# Mutating a minibinder against a NifX-family protein

The surface covered by this binder combined exposed loops, bearing phenylalanine, histidine, proline and glycine, with the beginning of a helix. It belonged to a predicted Fe-Mo cluster-binding protein of the NifX family from Bacillota, possibly just one domain of it.

Target sequence: MKVAIASDGIMVSGHFGFCEGFTMYETENNQIANKSLVANPGHKPGFLPVFLKEQKADVIIAGGMGETAQNLFNEQGIEVVVGAQGLLDDVIKQYMSGALKSTGSVCTEHTHEDHCND

Starting binder, 92 residues: SRLRKRIAARRLRYMVREMLEAVKKGEKVDEELVDRFLDLAEDNFGDDPIIKDIAESLKKIIGLYNRGEKRDNAIEFLEETAEYLEEYEKNQ

Folding the sequences together gives this model.
């Protein structure tokens, strides 16, 4: 299984489309078999779900992602986990153990909600 | 209709170009212009997942830019969006 985490350095990014890159974890037998960094190719309209499918991602983990983007990933057969925070290596372990829960964060930038930039 | 969507796509593209000009000048993007973009996109493209993704992403990146972040990402996104809308307008 291959898990992509939207990344800024060693931390989960709050903005999946405008992150520095995607850290790719390959997992086998509930262990990390490989870890690599893929640079963000740029946030072209509708492109990132197709790009990550081409990278063979099964899962995308991010701090935030809009509802339409989540649907586009799901249409590519990619599971979405939003609301993740902290160190990449901690987050992947939380995911593999089943401890990581998607918060379902959907930012509407027309509201006065703080933190909609996640 | 196809004519209505072509006219709407052209209007969206001009709004994106206006945002891009503000960003290139180092100026904040008018939030009212962003709101007008989002309204027009919803009114004419509510069934188009790519244009809806554009709208969500635009709101995010302009918010980041207006807070002093991600200027290069904003420029790139606005340029790619204008190009996409131009191709949409041409039916290609």
């Amino acid at each position: 299984m291959k898990v992509a985490i939207a990344s800024d350095g060693i931390m989960v990014s709050g903005h999946f489309g405008f992150c520095e890159g995607f850290t790719m974890y390959e997992t086998e037998n509930n262990q990390i078999a490989n870890k690599s960094l893929v640079a963000n190719p740029g946030h072209k309209p509708g492109f990132l779900p197709v790009f990550l499918k081409e990278q063979k991602a099964d899962v995308i983990i991010a701090g935030g992602m809009g509802e339409t983007a989540q649907n586009l990933f799901n249409e590519q057969g990619i599971e979405v986990v939003v609301g993740a925070q902290g160190l990449l290596d901690d987050v992947i372990k939380q995911y593999m153990s089943g401890a990581l829960k998607s918060t379902g964060s959907v930012c509407t930038e027309h509201t006065h909600e703080d933190h909609c930039n996640d | 209709s196809r004519l209505r969507k072509r006219i709407a796509a052209r209007r969206l593209r001009y709004m994106v170009r206006e945002m891009l000009e503000a960003v290139k000048k180092g100026e904040k993007v008018d939030e009212e212009l962003v709101d007008r973009f989002l309204d027009l996109a919803e009114d004419n493209f509510g069934d188009d997942p790519i244009i809806k993704d554009i709208a969500e992403s635009l709101k995010k990146i302009i918010g980041l830019y207006n807070r002093g972040e991600k200027r290069d990402n904003a420029i790139e996104f606005l340029e790619e969006t204008a190009e996409y809308l131009e191709e949409y307008e041409k039916n290609q």

Binder helices 3 and 4 lay across the target's H15–F18 and G42–G46 loops, and helix 3 also reached target G66–L72. All structures here were computed, and each effect came from comparing predicted interfaces, with nothing measured. Mutations always refer to the binder, and each candidate was compared with the baseline, the best design up to that point.

## Candidate 1

G46D + D53L + S57M had a negative predicted effect. On helix 3, D53 had hydrogen-bonded to the backbone of target G46 and touched L72, while S57 had hydrogen-bonded to target H43 and touched F18. The binder's own G46, in a loop, had no steady contact. Neither leucine nor methionine can make those side-chain bonds, but without a reliable pose the cause remained open.

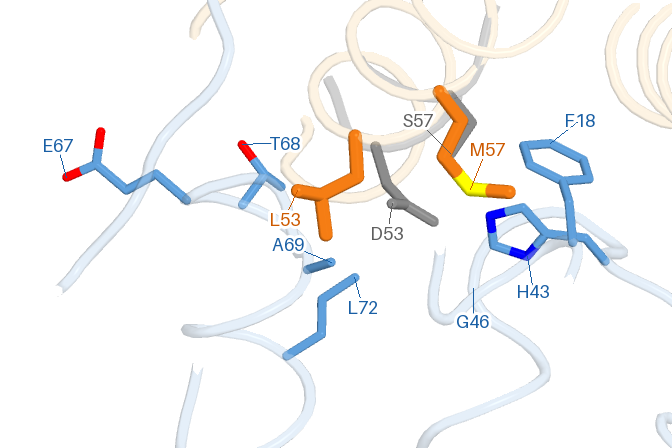
D53L and S57M laid onto the earlier pose near target F18, H43, G46 and L72, with old side chains gray, new ones orange and target residues blue. Each close-up shows one of several predicted models, with close polar atoms joined by dashes; only those that persist from model to model count as bonds in the text.

## Candidate 2

With Y14D + S57M + K60T, the predicted effect was strongly positive. M57 gave up serine's bond to target H43 and spread across F16, G17 and F18, an aromatic patch that plausibly suits a flexible, nonpolar side chain. T60 touched target F18 as lysine had, and position 14, on helix 1, stayed out of contact.

Helix 4 also engaged target H43, through a hydrogen bond from N73 and packing from E76 and E80. No mutation could be credited alone, and all three entered the baseline.

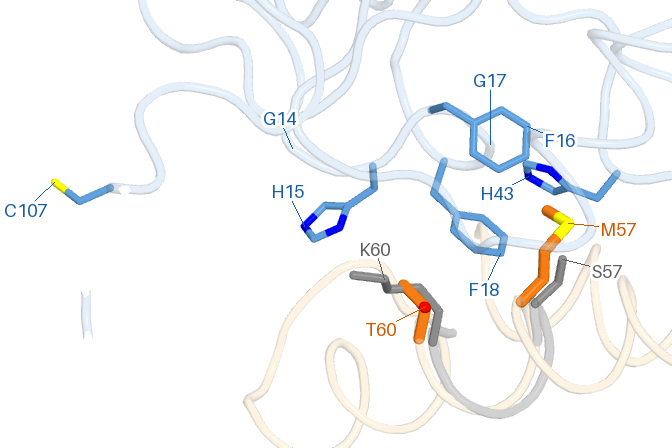
K60T and S57M beside target H15, F16, G17, F18 and H43.

## Candidate 3

The predicted effect of R17E + D53L + N73T was positive. D53 had by now been touching only target L72, whereas L53 packed against both A69 and L72, a natural nonpolar setting for leucine. T73 traded asparagine's bond to target H43 for packing on F18 and H43. Binder position 17 made no steady contact either way, and E56 regained a bond to the backbone of target A69.

Better nonpolar packing was a reasonable explanation, and all three were carried forward. D53L and S57M, both part of candidate 1, now sat together in the baseline.

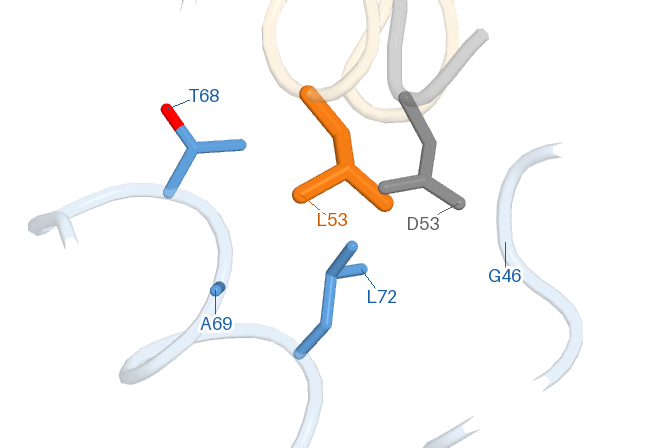
D53L near target G46, T68, A69 and L72.

## Candidate 4

I50E + E56Y + T60A produced a large negative predicted effect, leaving no dependable pose. E56 had hydrogen-bonded to the backbone of target E67, T68 and A69, and to the T68 side chain. A carboxylate suits the free NH groups at the start of a helix, and tyrosine is a poor mimic. The candidate also put a charge where I50 met target P45 and trimmed the side chain at 60, next to target F18.

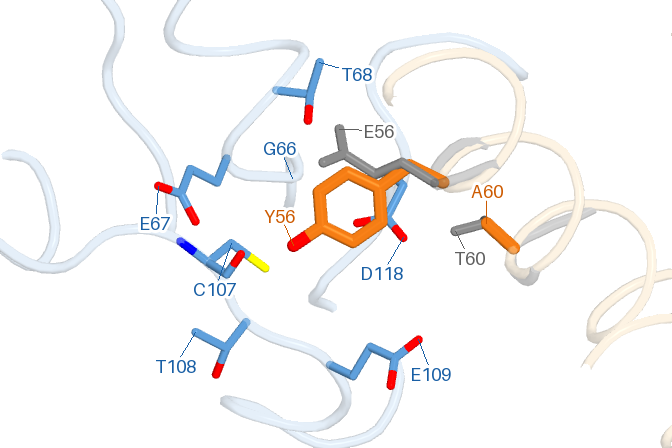
E56Y and T60A laid onto the earlier pose near target G66, E67 and T68.

## Candidate 5

For K59N + I61F, the predicted effect was sharply negative, and the complex could not be placed with confidence. K59 had no steady target contact, while I61 had rested against target F18. Crowding by the larger ring was therefore the likelier explanation, though I61F was not tested alone.

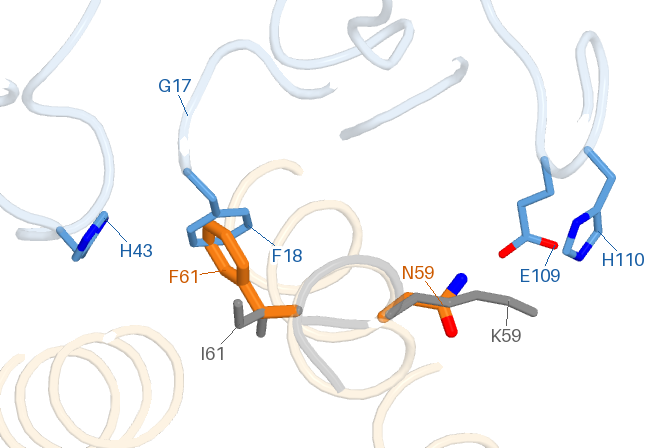
I61F and K59N laid onto the earlier pose near target G17, F18 and H43.

## Candidate 6

K52L + L53F + L64F was also strongly negative in the prediction. K52 had only grazed target T68, but L53 had fitted against target A69 and L72, and L64 against H15. Rigid rings may have been too bulky for the leucine sites, although no trustworthy pose emerged to show it.

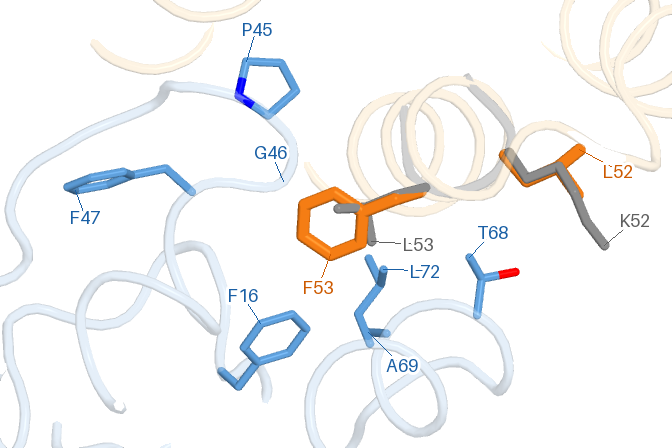
L53F and K52L near target P45, T68, A69 and L72.

## Candidate 7

A large negative predicted effect followed P49E + I61F + E76Q, with the binder's placement uncertain. P49 had brushed target T68 and L72, and E76 had brushed G42 and H43. I61F again altered a firmer contact, with target F18, which added to the suspicion from candidate 5. Losing the proline early in helix 3 could also have mattered.

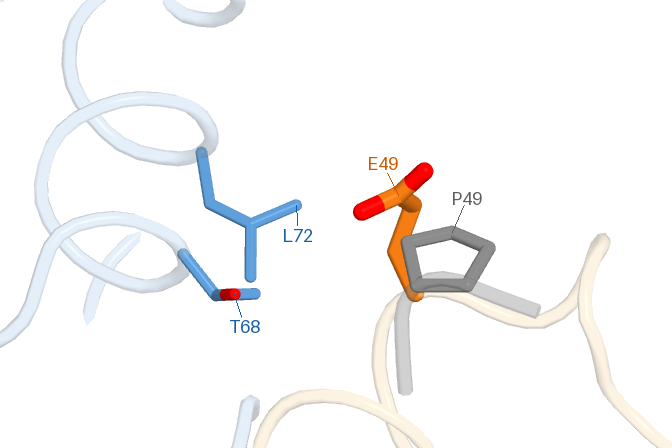
P49E beside target T68 and L72.

## Candidate 8

K52L + E56D had a strongly negative predicted effect. L52 skimmed target T68 just as lysine had. D56 kept the negative charge but lost glutamate's hydrogen bonds, making only faint contact with target G66, E67 and T68. Aspartate is one methylene shorter, so it probably could not reach the helix backbone.

Binder P49 gained packing on target L72, but I50 lost P45, M57 lost F16 and E80 lost H43, suggesting a shift across the interface.

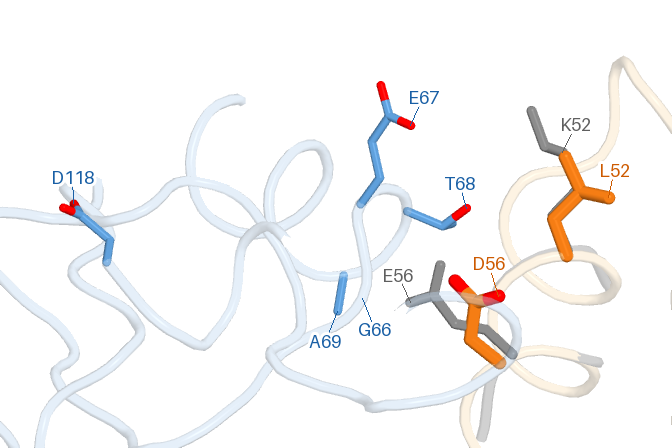
E56D and K52L near target G66, E67, T68 and A69.

## Candidate 9

Although chemically conservative, L53I + L64M gave a large negative predicted effect and no convincing pose. The leucines had covered target A69 and L72 from position 53, and H15 from 64. Isoleucine branches closer to the backbone and methionine is unbranched, so shape may have mattered as well as hydrophobicity at one or both sites.

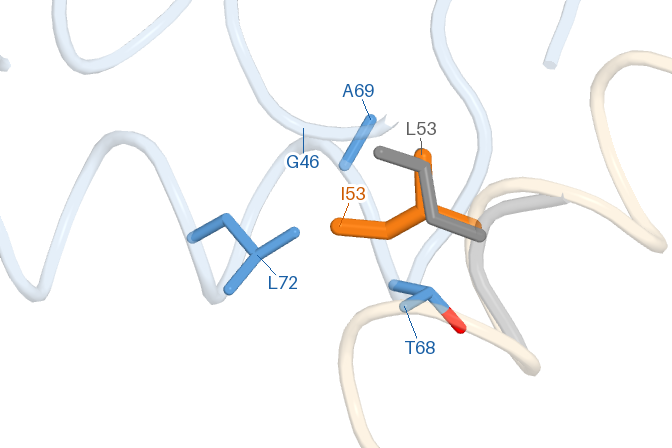
L53I laid onto the earlier pose near target T68, A69 and L72.

## Candidate 10

The predicted effect of I54Y + M57E + E76Q was heavily negative. Y54 still touched target P45 and E57 still touched F16 and F18, while Q76 lost its light contact with G42 and H43. Binder L53 and F77 picked up target P45, and L53 also T68, but I50 and Y84 lost P45 and E80 lost H43.

Tyrosine's bulk may have rearranged the packing around the proline, and a carboxylate against phenylalanines was probably costly to bury.

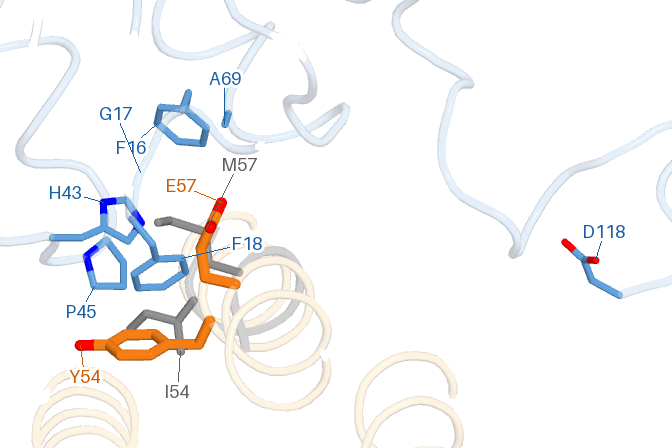
M57E and I54Y near target F16, F18, H43 and P45.

## Candidate 11

I61E + F77L + E80W came out strongly negative in the prediction, without a settled pose. I61 and F77 had both packed on target F18, with F77 also meeting H43. E80 had lain against target H43 and K44, where its charge could complement the lysine. Adding charge at 61, shrinking 77 and putting a bulky, neutral ring at 80 were all plausible causes.

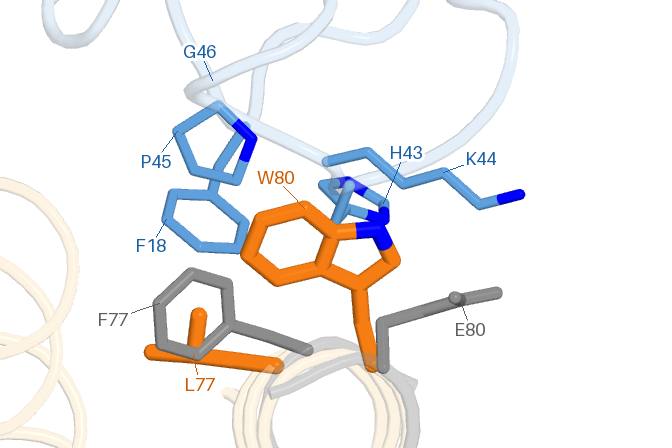
E80W and F77L near target F18, H43, K44 and P45.

## Candidate 12

For D30S + G46D, the predicted effect was positive. Both positions sat in binder loops, and neither had steady target contact before or after, so the contacts did not explain the gain. Both mutations joined the baseline. With G46D accepted, every mutation from candidate 1 was now present, a reminder that effects can depend on the surrounding sequence.

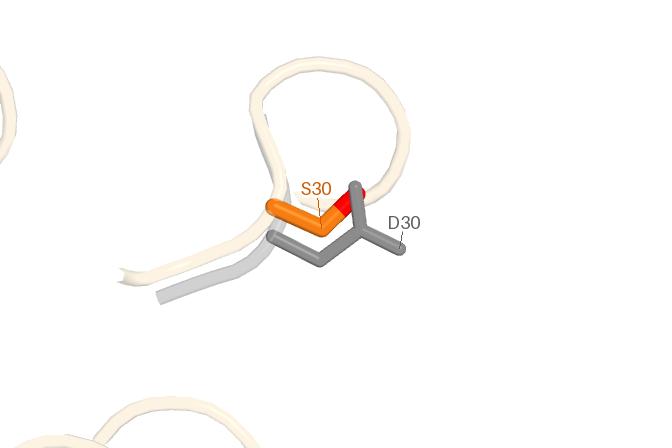
D30S, with no target residue close enough to be drawn.

## Candidate 13

E56T + I61D + L64M had a large negative predicted effect, and no reliable arrangement was found. Threonine was presumably too short to replace the bonds from E56 to target E67–A69. Aspartate put a charge where I61 had met target F18, and methionine again replaced the leucine on target H15. The shares of the loss could not be separated.

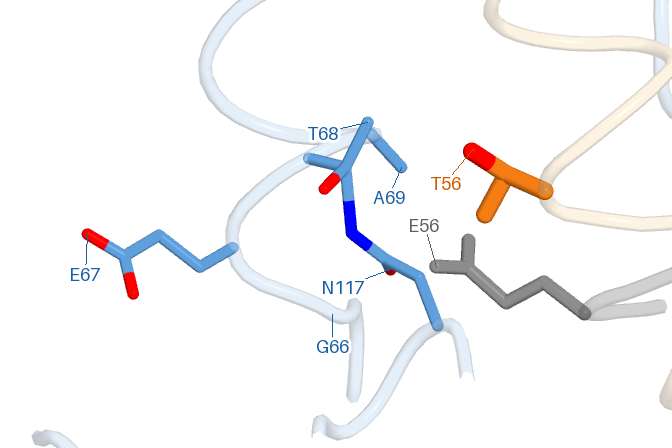
E56T near target G66, E67, T68 and A69.

## Candidate 14

On helix 4, E76L + F77N led to a strongly negative predicted effect. L76 packed on target H43 as glutamate had. N77 kept contact with target F18 but lost H43, while binder M57 added target G17. A small polar amide probably could not replace a ring spanning F18 and H43, though removing the charge at 76 may have contributed.

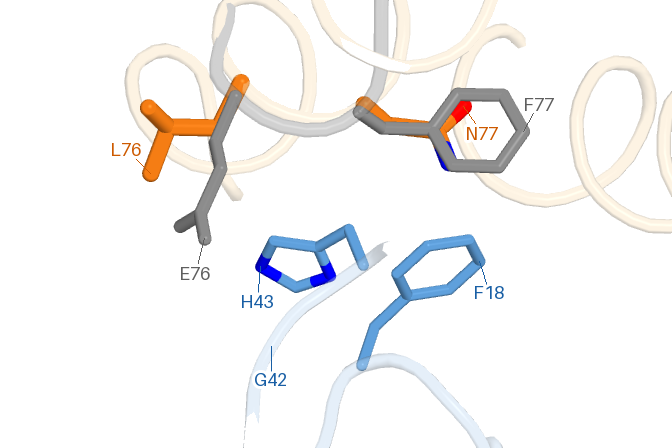
F77N and E76L beside target F18, G42 and H43.

## Candidate 15

The predicted effect was deeply negative for L53F + M57F + L64Q, whose pose was unresolved. Stiff rings replaced the leucine on target A69 and L72 and the pliable methionine on F16 and F18, while a polar amide replaced the leucine on H15. As in candidate 6, excess bulk was a possible cause.

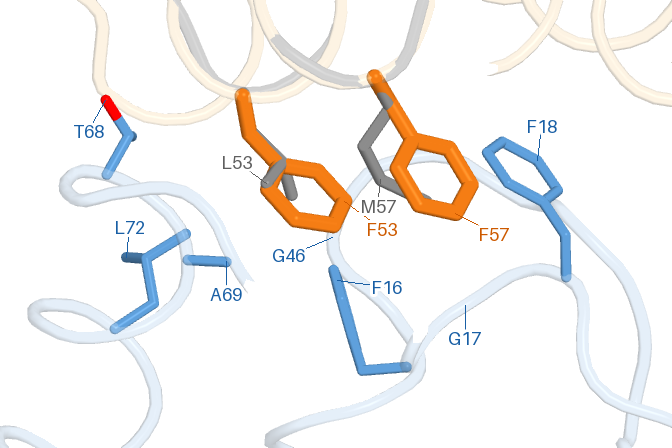
L53F and M57F laid onto the earlier pose near target F16, F18, A69 and L72.

## Candidate 16

I50A + I54V + Y84W, all around target P45, had a large negative predicted effect. A50 scarcely reached the proline, while V54 and W84 still packed against it. Binder L53 gained target P45 and M57 gained H43, but M57 lost F16, and E76 and E80 both lost H43. Shrinking one side of the proline's cradle while enlarging the other may have displaced the target loop.

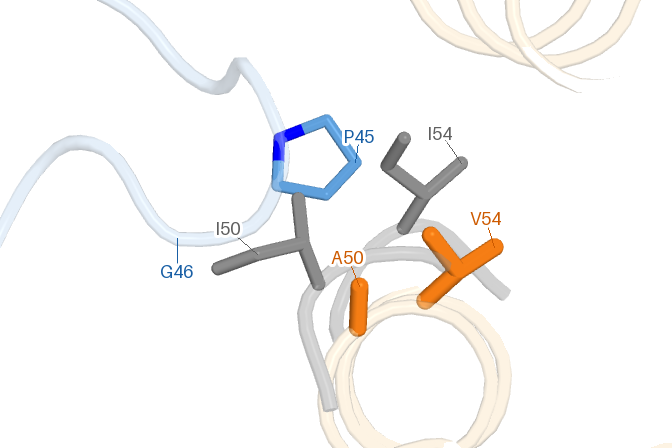
I50A and I54V beside target P45 and G46.

## Candidate 17

With K59R + T60E + G63D, the predicted effect was essentially neutral. Positions 59 and 63 on helix 3 remained without steady contacts. E60 kept the packing on target F18 and added H15, so an extra contact did not guarantee a gain. The baseline stayed unchanged.

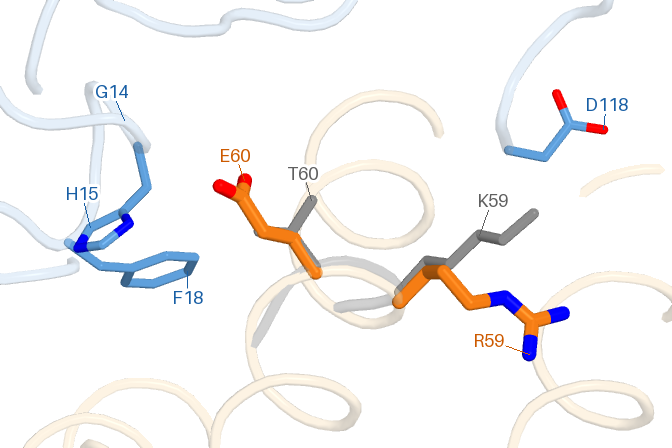
T60E and K59R near target G14, H15 and F18.

## Candidate 18

P49D + E56L + Y84T gave a strongly negative predicted effect and no credible pose. Leucine could not make the hydrogen bonds that E56 had formed with target E67–A69. Threonine also removed the ring that Y84 had set against target P45, and aspartate replaced a proline lightly touching target T68 and L72. The lost bonds were a likely contributor, without being isolated.

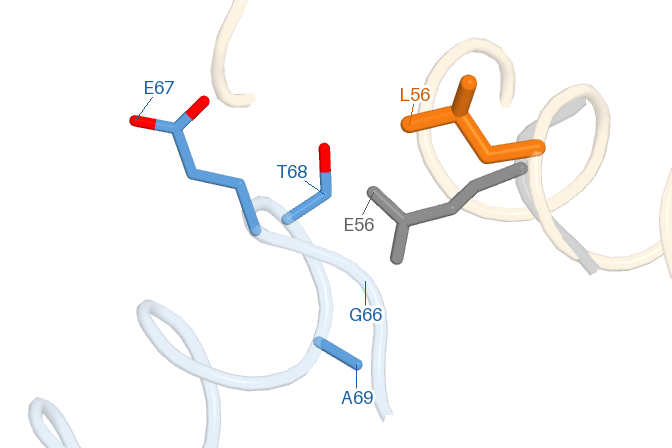
E56L laid onto the earlier pose near target G66, E67, T68 and A69.

## What this target wants from a binder

The best design was candidate 12, carrying Y14D + R17E + D30S + G46D + D53L + S57M + K60T + N73T. Its interface was confidently predicted and far better than the starting one.

Final sequence: SRLRKRIAARRLRDMVEEMLEAVKKGEKVSEELVDRFLDLAEDNFDDDPIIKLIAEMLKTIIGLYNRGEKRDTAIEFLEETAEYLEEYEKNQ

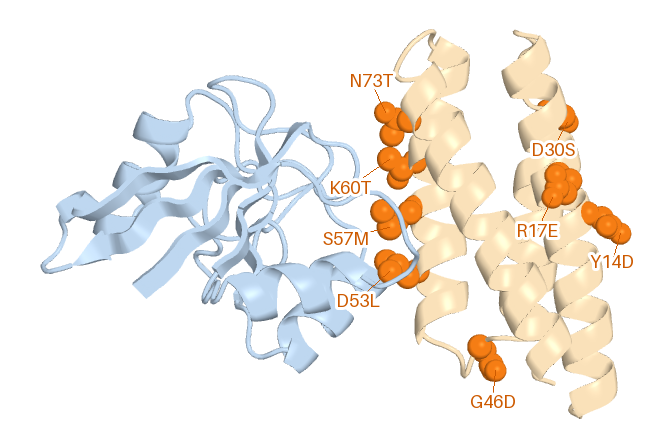
The final complex, with the target pale blue, the binder pale orange and side chains that differ from the start as orange spheres.

The predictions favored glutamate at binder position 56, apparently for its reach to the backbone of target E67–A69, with leucine at 53 against target A69 and L72. Around target F16 and F18, they favored a largely nonpolar surface built from M57, I61, T73 and F77, with L64 on target H15 and K70 hydrogen-bonding to the F18 backbone. Position 60 was more forgiving, accepting threonine or glutamate.

On the other target loop, the preferred arrangement cradled P45 with binder I50, I54 and Y84, and lined H43 with T73, E76, F77 and E80, the last also meeting target K44.

Since mutations always came in groups, individual preferences remained inferences. The predictions argued against shortening or neutralizing binder E56, putting charges at 50, 57 or 61, adding aromatic bulk at 53, 54, 57, 61 or 64, and removing the ring at 77.